Student: What surface does this minibinder cover on its target, a porin family protein from Sulfurimonas?

The target sequence: MKKIALAVLLASGLMAADSGVYIGADIGNTAFDMKASALGVSAEEKDDGGSQTLKVGYYLDKNSRACISYQNINVDGGDAYHFGIGYDYLIGDNDIKPFVGGYVGYGSAEVDVYSELDISGVVFGAQAGVNYAINDNFSVEAGYRYIKSNMEDTINIIGVDVKLEVDPIKNWFVGVNYKF

The starting binder, 76 residues long: SSERVRIRKDLKFIRLLIKVVAMAIERLEKMDPGGEDRGEKAAMLIKARMLLRELRRMQRRLEREERREEREERRE

Tutor: Its two helices cover several strands and their adjoining loops, a largely hydrophobic patch with an acidic edge. Helix 1 runs from target D47 and D76 across M34 and A36 toward L39, while helix 2 lies against target I157 to V160. All structures and outcomes here are computed, with effects judged by comparing modelled interfaces rather than by measurement.

Student: What do the binder mutations L51M, E54L and M58Q do?

Tutor: In helix 2, L51 touches target I157 and V160, E54 meets target I158, and M58 rests on target Y114. Predicted affinity is lower, so the starting design remains the parent, the one we build on. M51 reaches more neighbours, but Q58 leaves target Y114 and binder M50 loses target I158, which may outweigh that gain.

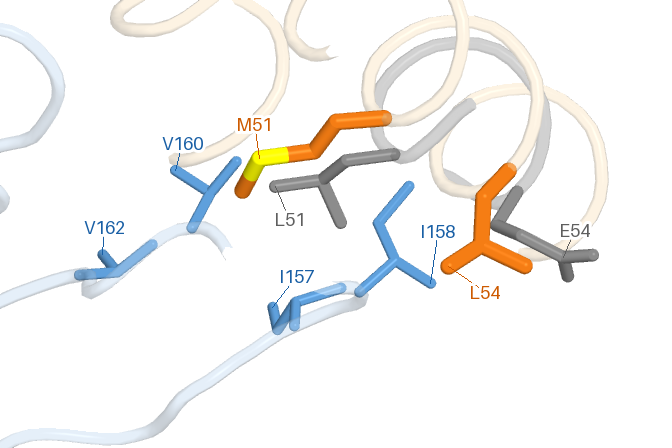
L51M and E54L beside target I157, I158, V160 and V162, with old side chains gray, new ones orange and target residues blue. In every panel, a dashed line is a polar contact in that particular model; only those that persist from model to model count as bonds in the text.

Student: What about E76Q?

Tutor: The binder's last residue has no lasting contact with the target. Predicted affinity is essentially unchanged, and the parent stays. Glutamine makes no contact either, which probably explains it.

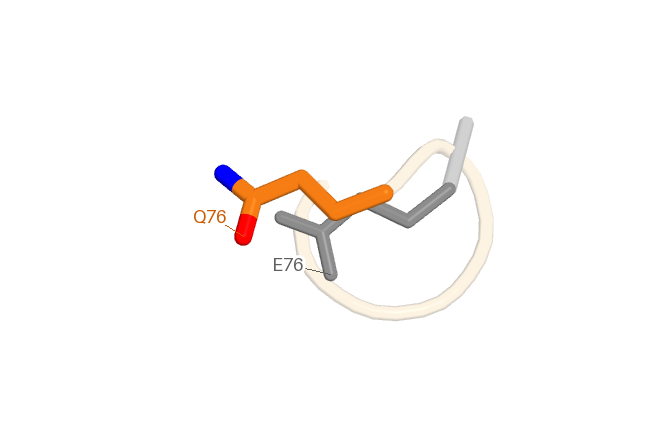
E76Q, with no target residue near enough to draw.

Student: And R6A, V21I and M44N together?

Tutor: R6 in helix 1 lies against target D76, V21 has no steady partner, and M44 in helix 2 grazes target L39. This candidate has higher predicted affinity and becomes the parent. N44 settles against target L39 and binder F13 gains target L117, while A6 and I21 make only glancing contacts. The added packing may help, but no single mutation can take the credit.

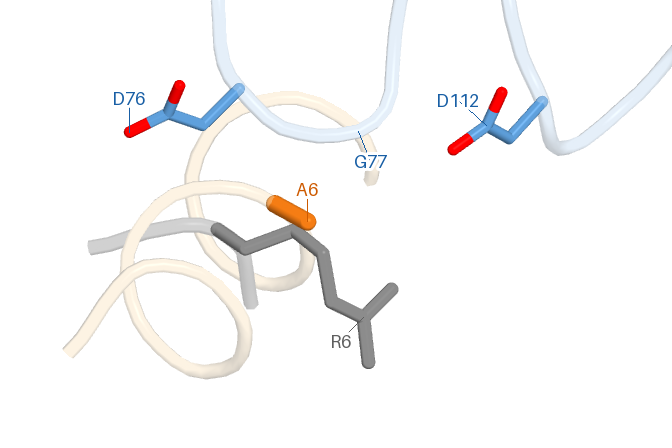
R6A near target D76, G77 and D112.

Student: How does K47N fare?

Tutor: K47 in helix 2 sits against target loop residue G159. Predicted affinity holds about level, so the mutation is left behind. Asparagine keeps that contact, suggesting that it needs no positive charge.

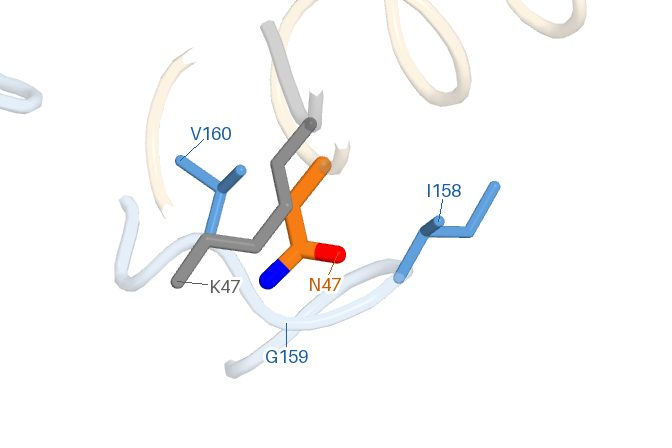
K47N beside target I158, G159 and V160.

Student: What happens with V20L, N44L and E54Q?

Tutor: V20 in helix 1 nestles among target A36, S37, V41 and S42, while N44 touches target L39 and E54 target I158. Predicted affinity is far lower, and the candidate is dropped. L20 adds target A38 and A43, but L44 only skims target L39, and binder K47 and M50 lose their contacts. Perhaps the larger leucine at 20 props helix 2 away, though its effect is not isolated.

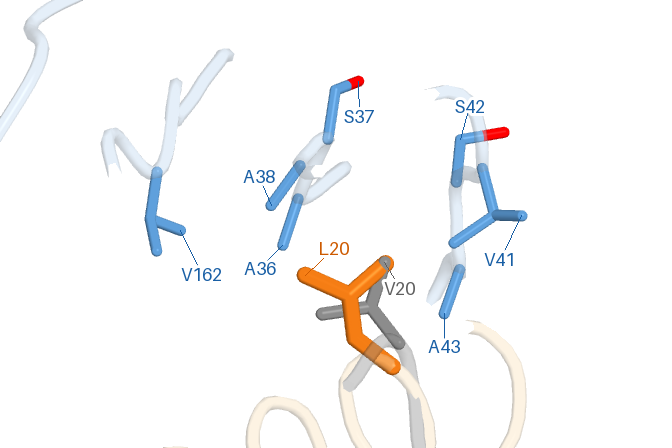
V20L among target A36, S37, A38, V41, S42 and A43.

Student: And L16F, L17M and E54Q?

Tutor: L16 in helix 1 covers target M34, A36 and A43 to E45. L17 brushes target A36, Y114, I157 and V162, and E54 meets target I158. There is little change in predicted affinity, and the parent stands. F16 adds target K35, M17 leans on target V162 and Q54 keeps target I158. Binder K9, F13 and K19 each lose an interaction, so gains and losses may cancel.

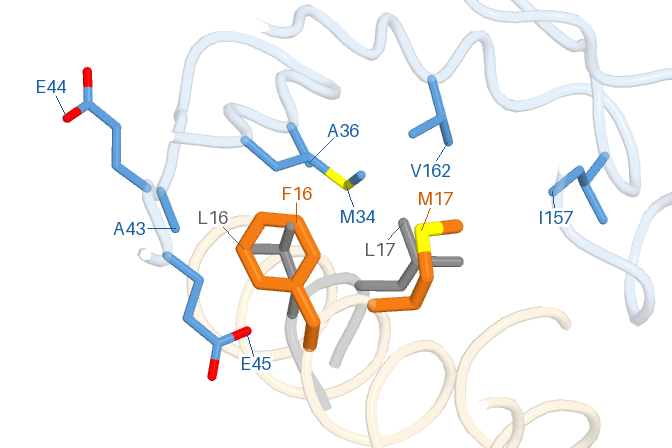
L16F and L17M with target M34, A36, A43, E45 and V162.

Student: What does S2H do?

Tutor: S2, at the start of helix 1, scarcely reaches target D76. Predicted affinity stays much the same, and serine is retained. Histidine is just as peripheral, so it probably has little to offer.

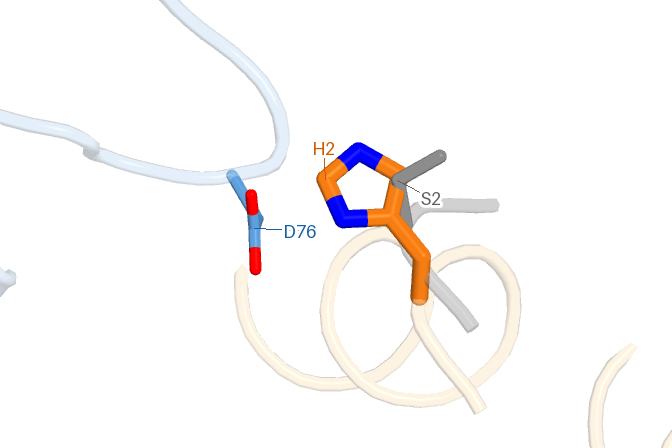
S2H near target D76.

Student: How about K12L, F13N and L17V?

Tutor: K12 forms a salt bridge with target D47, F13 sits among target M34, V111, Y114, L117 and L164, and L17 makes light contacts nearby. Predicted affinity is much lower, so none is kept. The binder cannot be placed reliably, leaving no new contacts to describe. Trading an aromatic ring for a small polar amide in a hydrophobic cluster is a plausible cause, as is losing the charge pair.

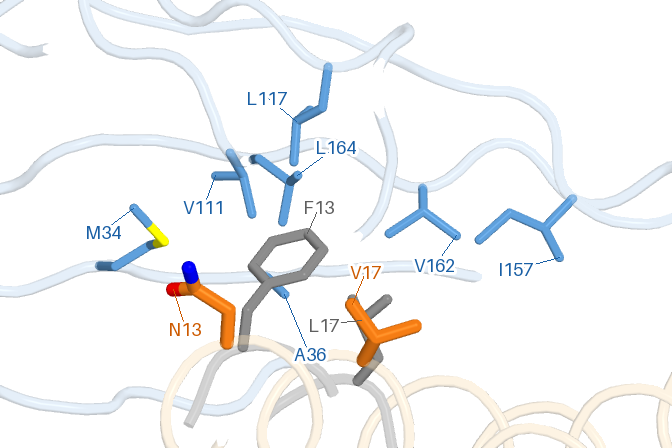
F13N and L17V with target M34, V111, L117, V162 and L164.

Student: And L55V alone?

Tutor: L55 in helix 2 only grazes target Y114. Predicted affinity comes out far lower, and leucine stays. V55 has no steady contact, binder N44 loses target L39, and binder K9 trades target D47 and D48 for E110 and V111. The small local loss does not explain so large an effect. Valine is less suited to helices and might alter how the binder sits.

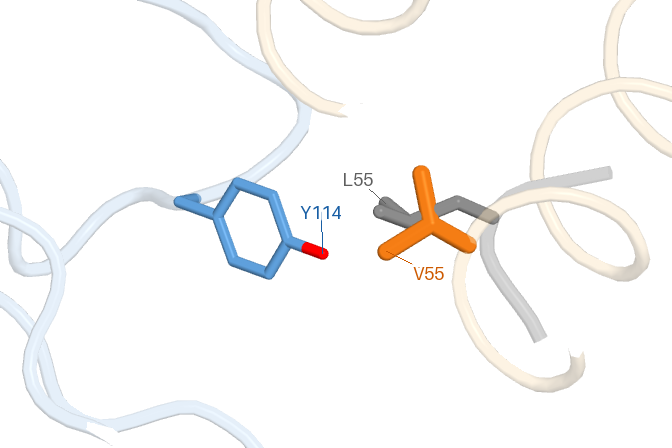
L55V near target Y114.

Student: What comes of K19V, R27M and L51Y?

Tutor: In helix 1, K19 touches target A43, and R27 meets target V41 and hydrogen bonds to the backbone of target L39. L51 lies on target I157 and V160. With much lower predicted affinity, this candidate is set aside. No trustworthy bound arrangement emerges. Tyrosine may crowd the target loop, or the lost hydrogen bond may matter.

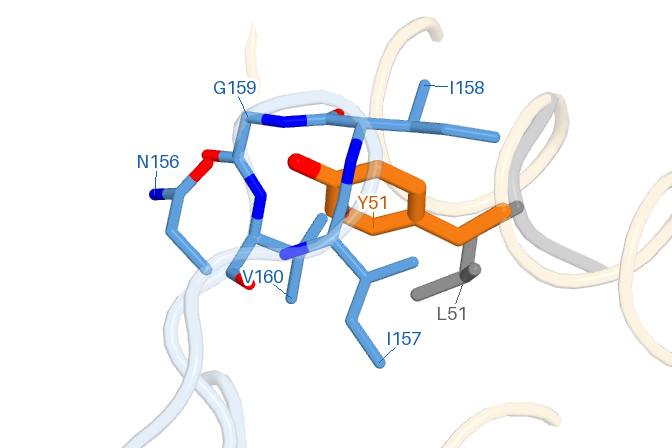
L51Y, overlaid on the parent's pose, beside target N156 to V160.

Student: What about L16F, L51S and E54H?

Tutor: L16 spans the strands around target M34 and A43, L51 contacts target I157 and V160, and E54 contacts target I158. Predicted affinity is higher, making this the new parent. F16 extends to target K35, and H54 keeps target I158. S51 holds both of leucine's partners and hydrogen bonds to the backbone of target I157, a residue binder L55 now touches too. Since L16F also appears in a neutral candidate, the helix 2 changes may make the difference, with a small hydroxyl suiting the accessible backbone.

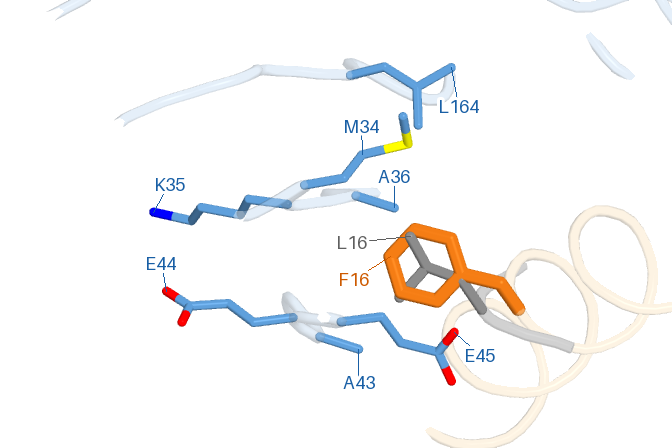
L16F over target M34, K35, A36, A43, E44 and E45.

Student: And K9R, F16D and H54N?

Tutor: K9 in helix 1 now rests on target D76 and G77, F16 covers the strands, and H54 meets target I158. The result is far lower predicted affinity, so the parent is unchanged. The binder's placement is too uncertain to read contacts from. I suspect F16D, which removes a broad hydrophobic face and puts negative charge near target E44 and E45, but the others could contribute.

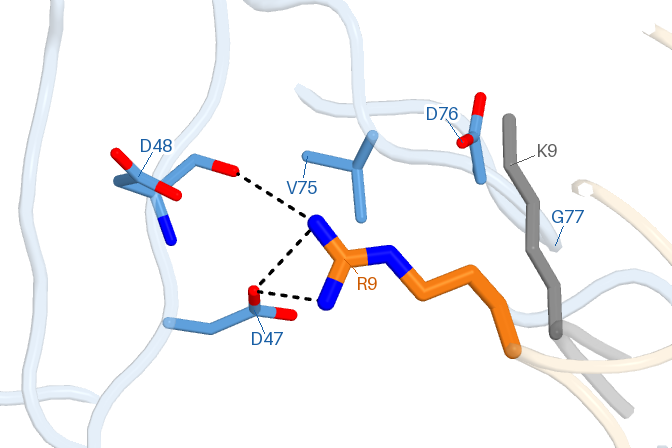
K9R near target D47, D48, D76 and G77.

Student: What does K9G do by itself?

Tutor: It removes the lysine side chain lying on target D76 and G77. Predicted affinity is higher, and G9 is carried forward. Glycine hardly touches that loop, while binder V20 regains target S37. Shedding a long side chain may let the helix seat better, despite glycine's usual cost in helices, though the contacts do not establish this.

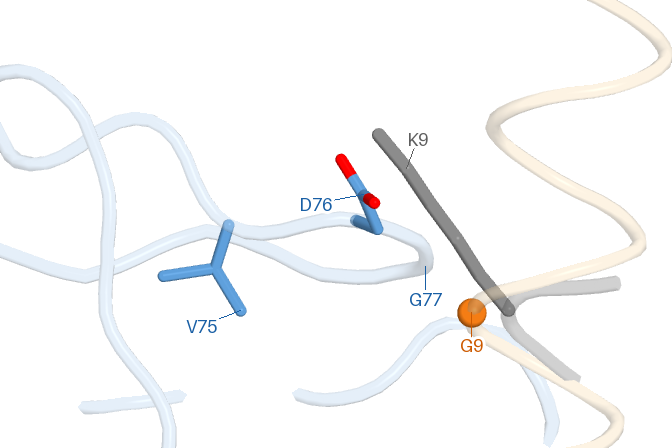
K9G beside target V75, D76 and G77.

Student: How do V5T, V20D and A24I fare?

Tutor: Along helix 1, V5 touches target D76, V20 fits among target A36, S37 and V41 to A43, and A24 meets target L39. Predicted affinity is sharply lower, and all are discarded. D20 keeps only target A36 and A43, I24 shifts to target A38 and V41, and T5 barely reaches target D76. Burying a charge at 20 is probably costly, and extra bulk at 24 may add to it.

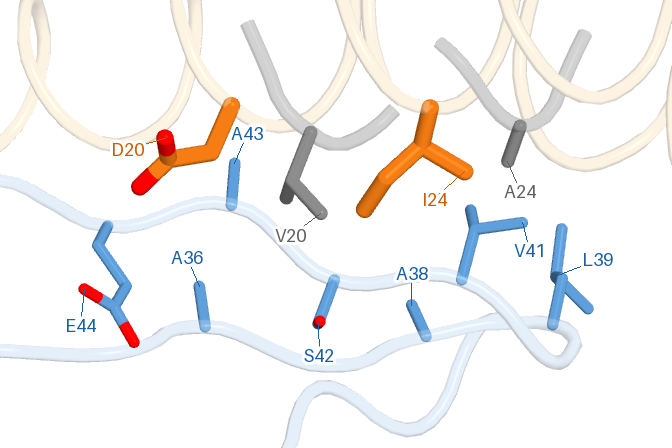
V20D and A24I with target A36, A38, L39, V41 and A43.

Student: What about D10N, K12R and K19R?

Tutor: D10 touches target V113, close to the like charge of target D112. K12 pairs with target D47, and K19 rests on target A43. Predicted affinity hardly moves, so the parent remains. N10 removes the like charge, R12 forms salt bridges with target E45 and D47, and R19 also pairs with target E45. However, binder V20 loses much of its packing, which may offset these gains.

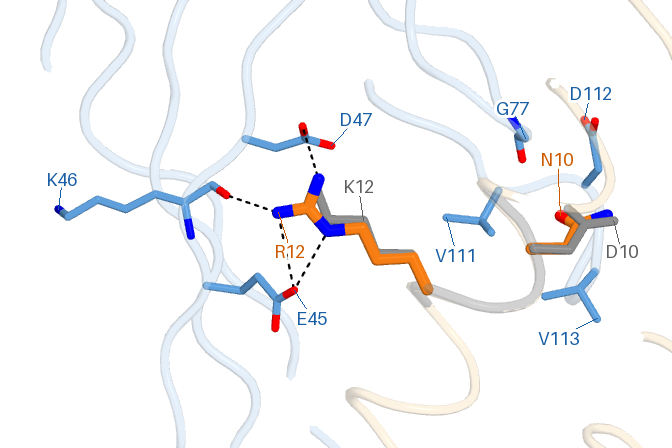
K12R and D10N near target E45, K46, D47, D112 and V113.

Student: And V5R, D10N and K47N?

Tutor: The old residues touch target D76, V113 and G159, respectively. This candidate is about equal to the parent in predicted affinity and is not adopted. Each replacement keeps the same partner, and R5 forms no salt bridge. Having appeared in two neutral candidates, D10N seems to relieve little repulsion.

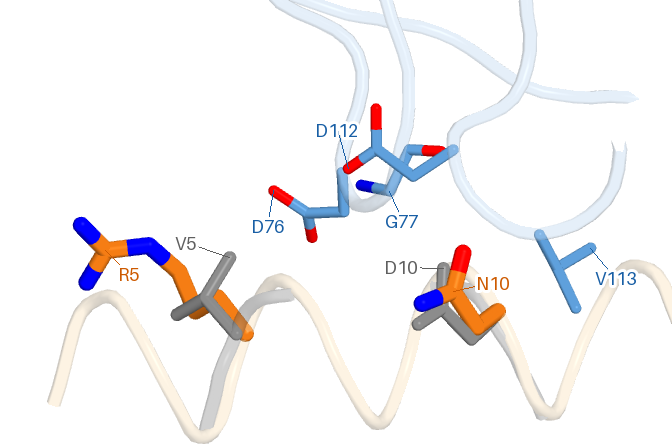
D10N and V5R near target D76, G77, D112 and V113.

Student: What happens with K12I, F13Y and K47H?

Tutor: K12 pairs with target D47, F13 contacts target M34, V111, V113, Y114, L117 and L164, and K47 touches target G159. Predicted affinity is lower by a wide margin, and the parent is kept. I12 loses the salt bridge, while H47 holds its contact. Y13 touches only target M34, G77 and V111, suggesting that its hydroxyl fits the hydrophobic cluster poorly. Both candidates that change F13 also remove the charge at 12, so those effects cannot be separated.

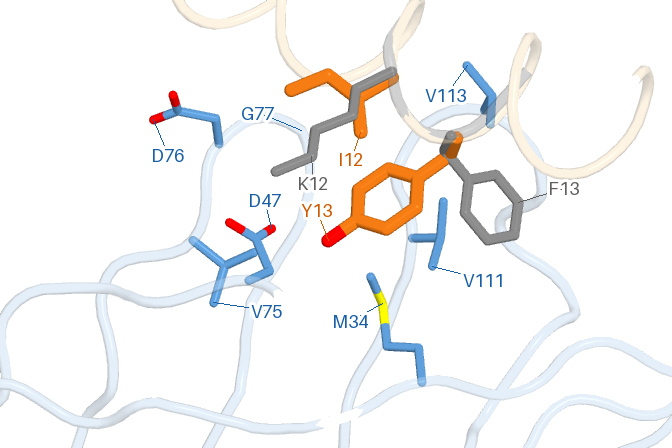
F13Y and K12I with target M34, D47, G77, V111 and V113.

Student: Which design is best overall?

Tutor: The one carrying R6A, K9G, L16F, V21I, M44N, L51S and E54H. Its predicted affinity is far higher than the starting design's, and its interface is modelled with confidence.

Its sequence: SSERVAIRGDLKFIRFLIKVIAMAIERLEKMDPGGEDRGEKAANLIKARMSLRHLRRMQRRLEREERREEREERRE

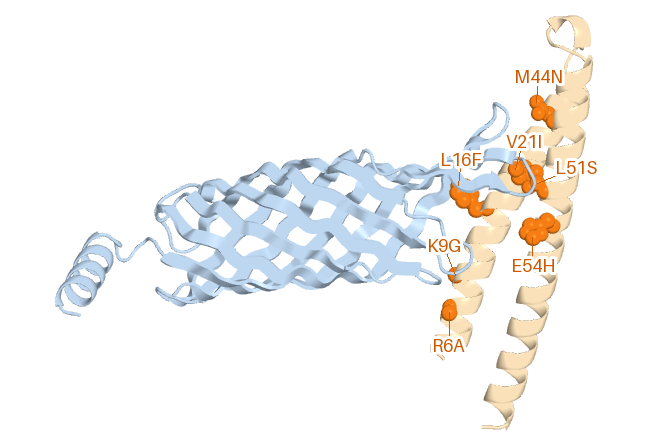
The final complex, with the target pale blue, the binder pale orange and side chains that differ from the start as orange spheres.

Student: So what does this target want from a binder?

Tutor: The predictions favor a hydrophobic stripe on helix 1: phenylalanine at 13 in the cluster around target M34, V111 and Y114, phenylalanine or leucine at 16 across the strands, and a compact valine at 20. Beside it, they favor a positive residue at 12 for target D47, and glycine over lysine at 9. On helix 2, they favor N44 against target L39, S51 and H54 along target I157 and I158, leucine at 55, and M58 on target Y114. The preferences at 9 and 55 rest on single mutations, while the others are inferred from combinations.

They argue against negative charge at 16 or 20, more polar residues at 13 together with an uncharged 12, valine at 55, and possibly extra bulk at 20, 24 or 51. Changes at binder positions 2, 47 and 76 bring little, and extra salt bridges show no net predicted benefit when hydrophobic packing slips.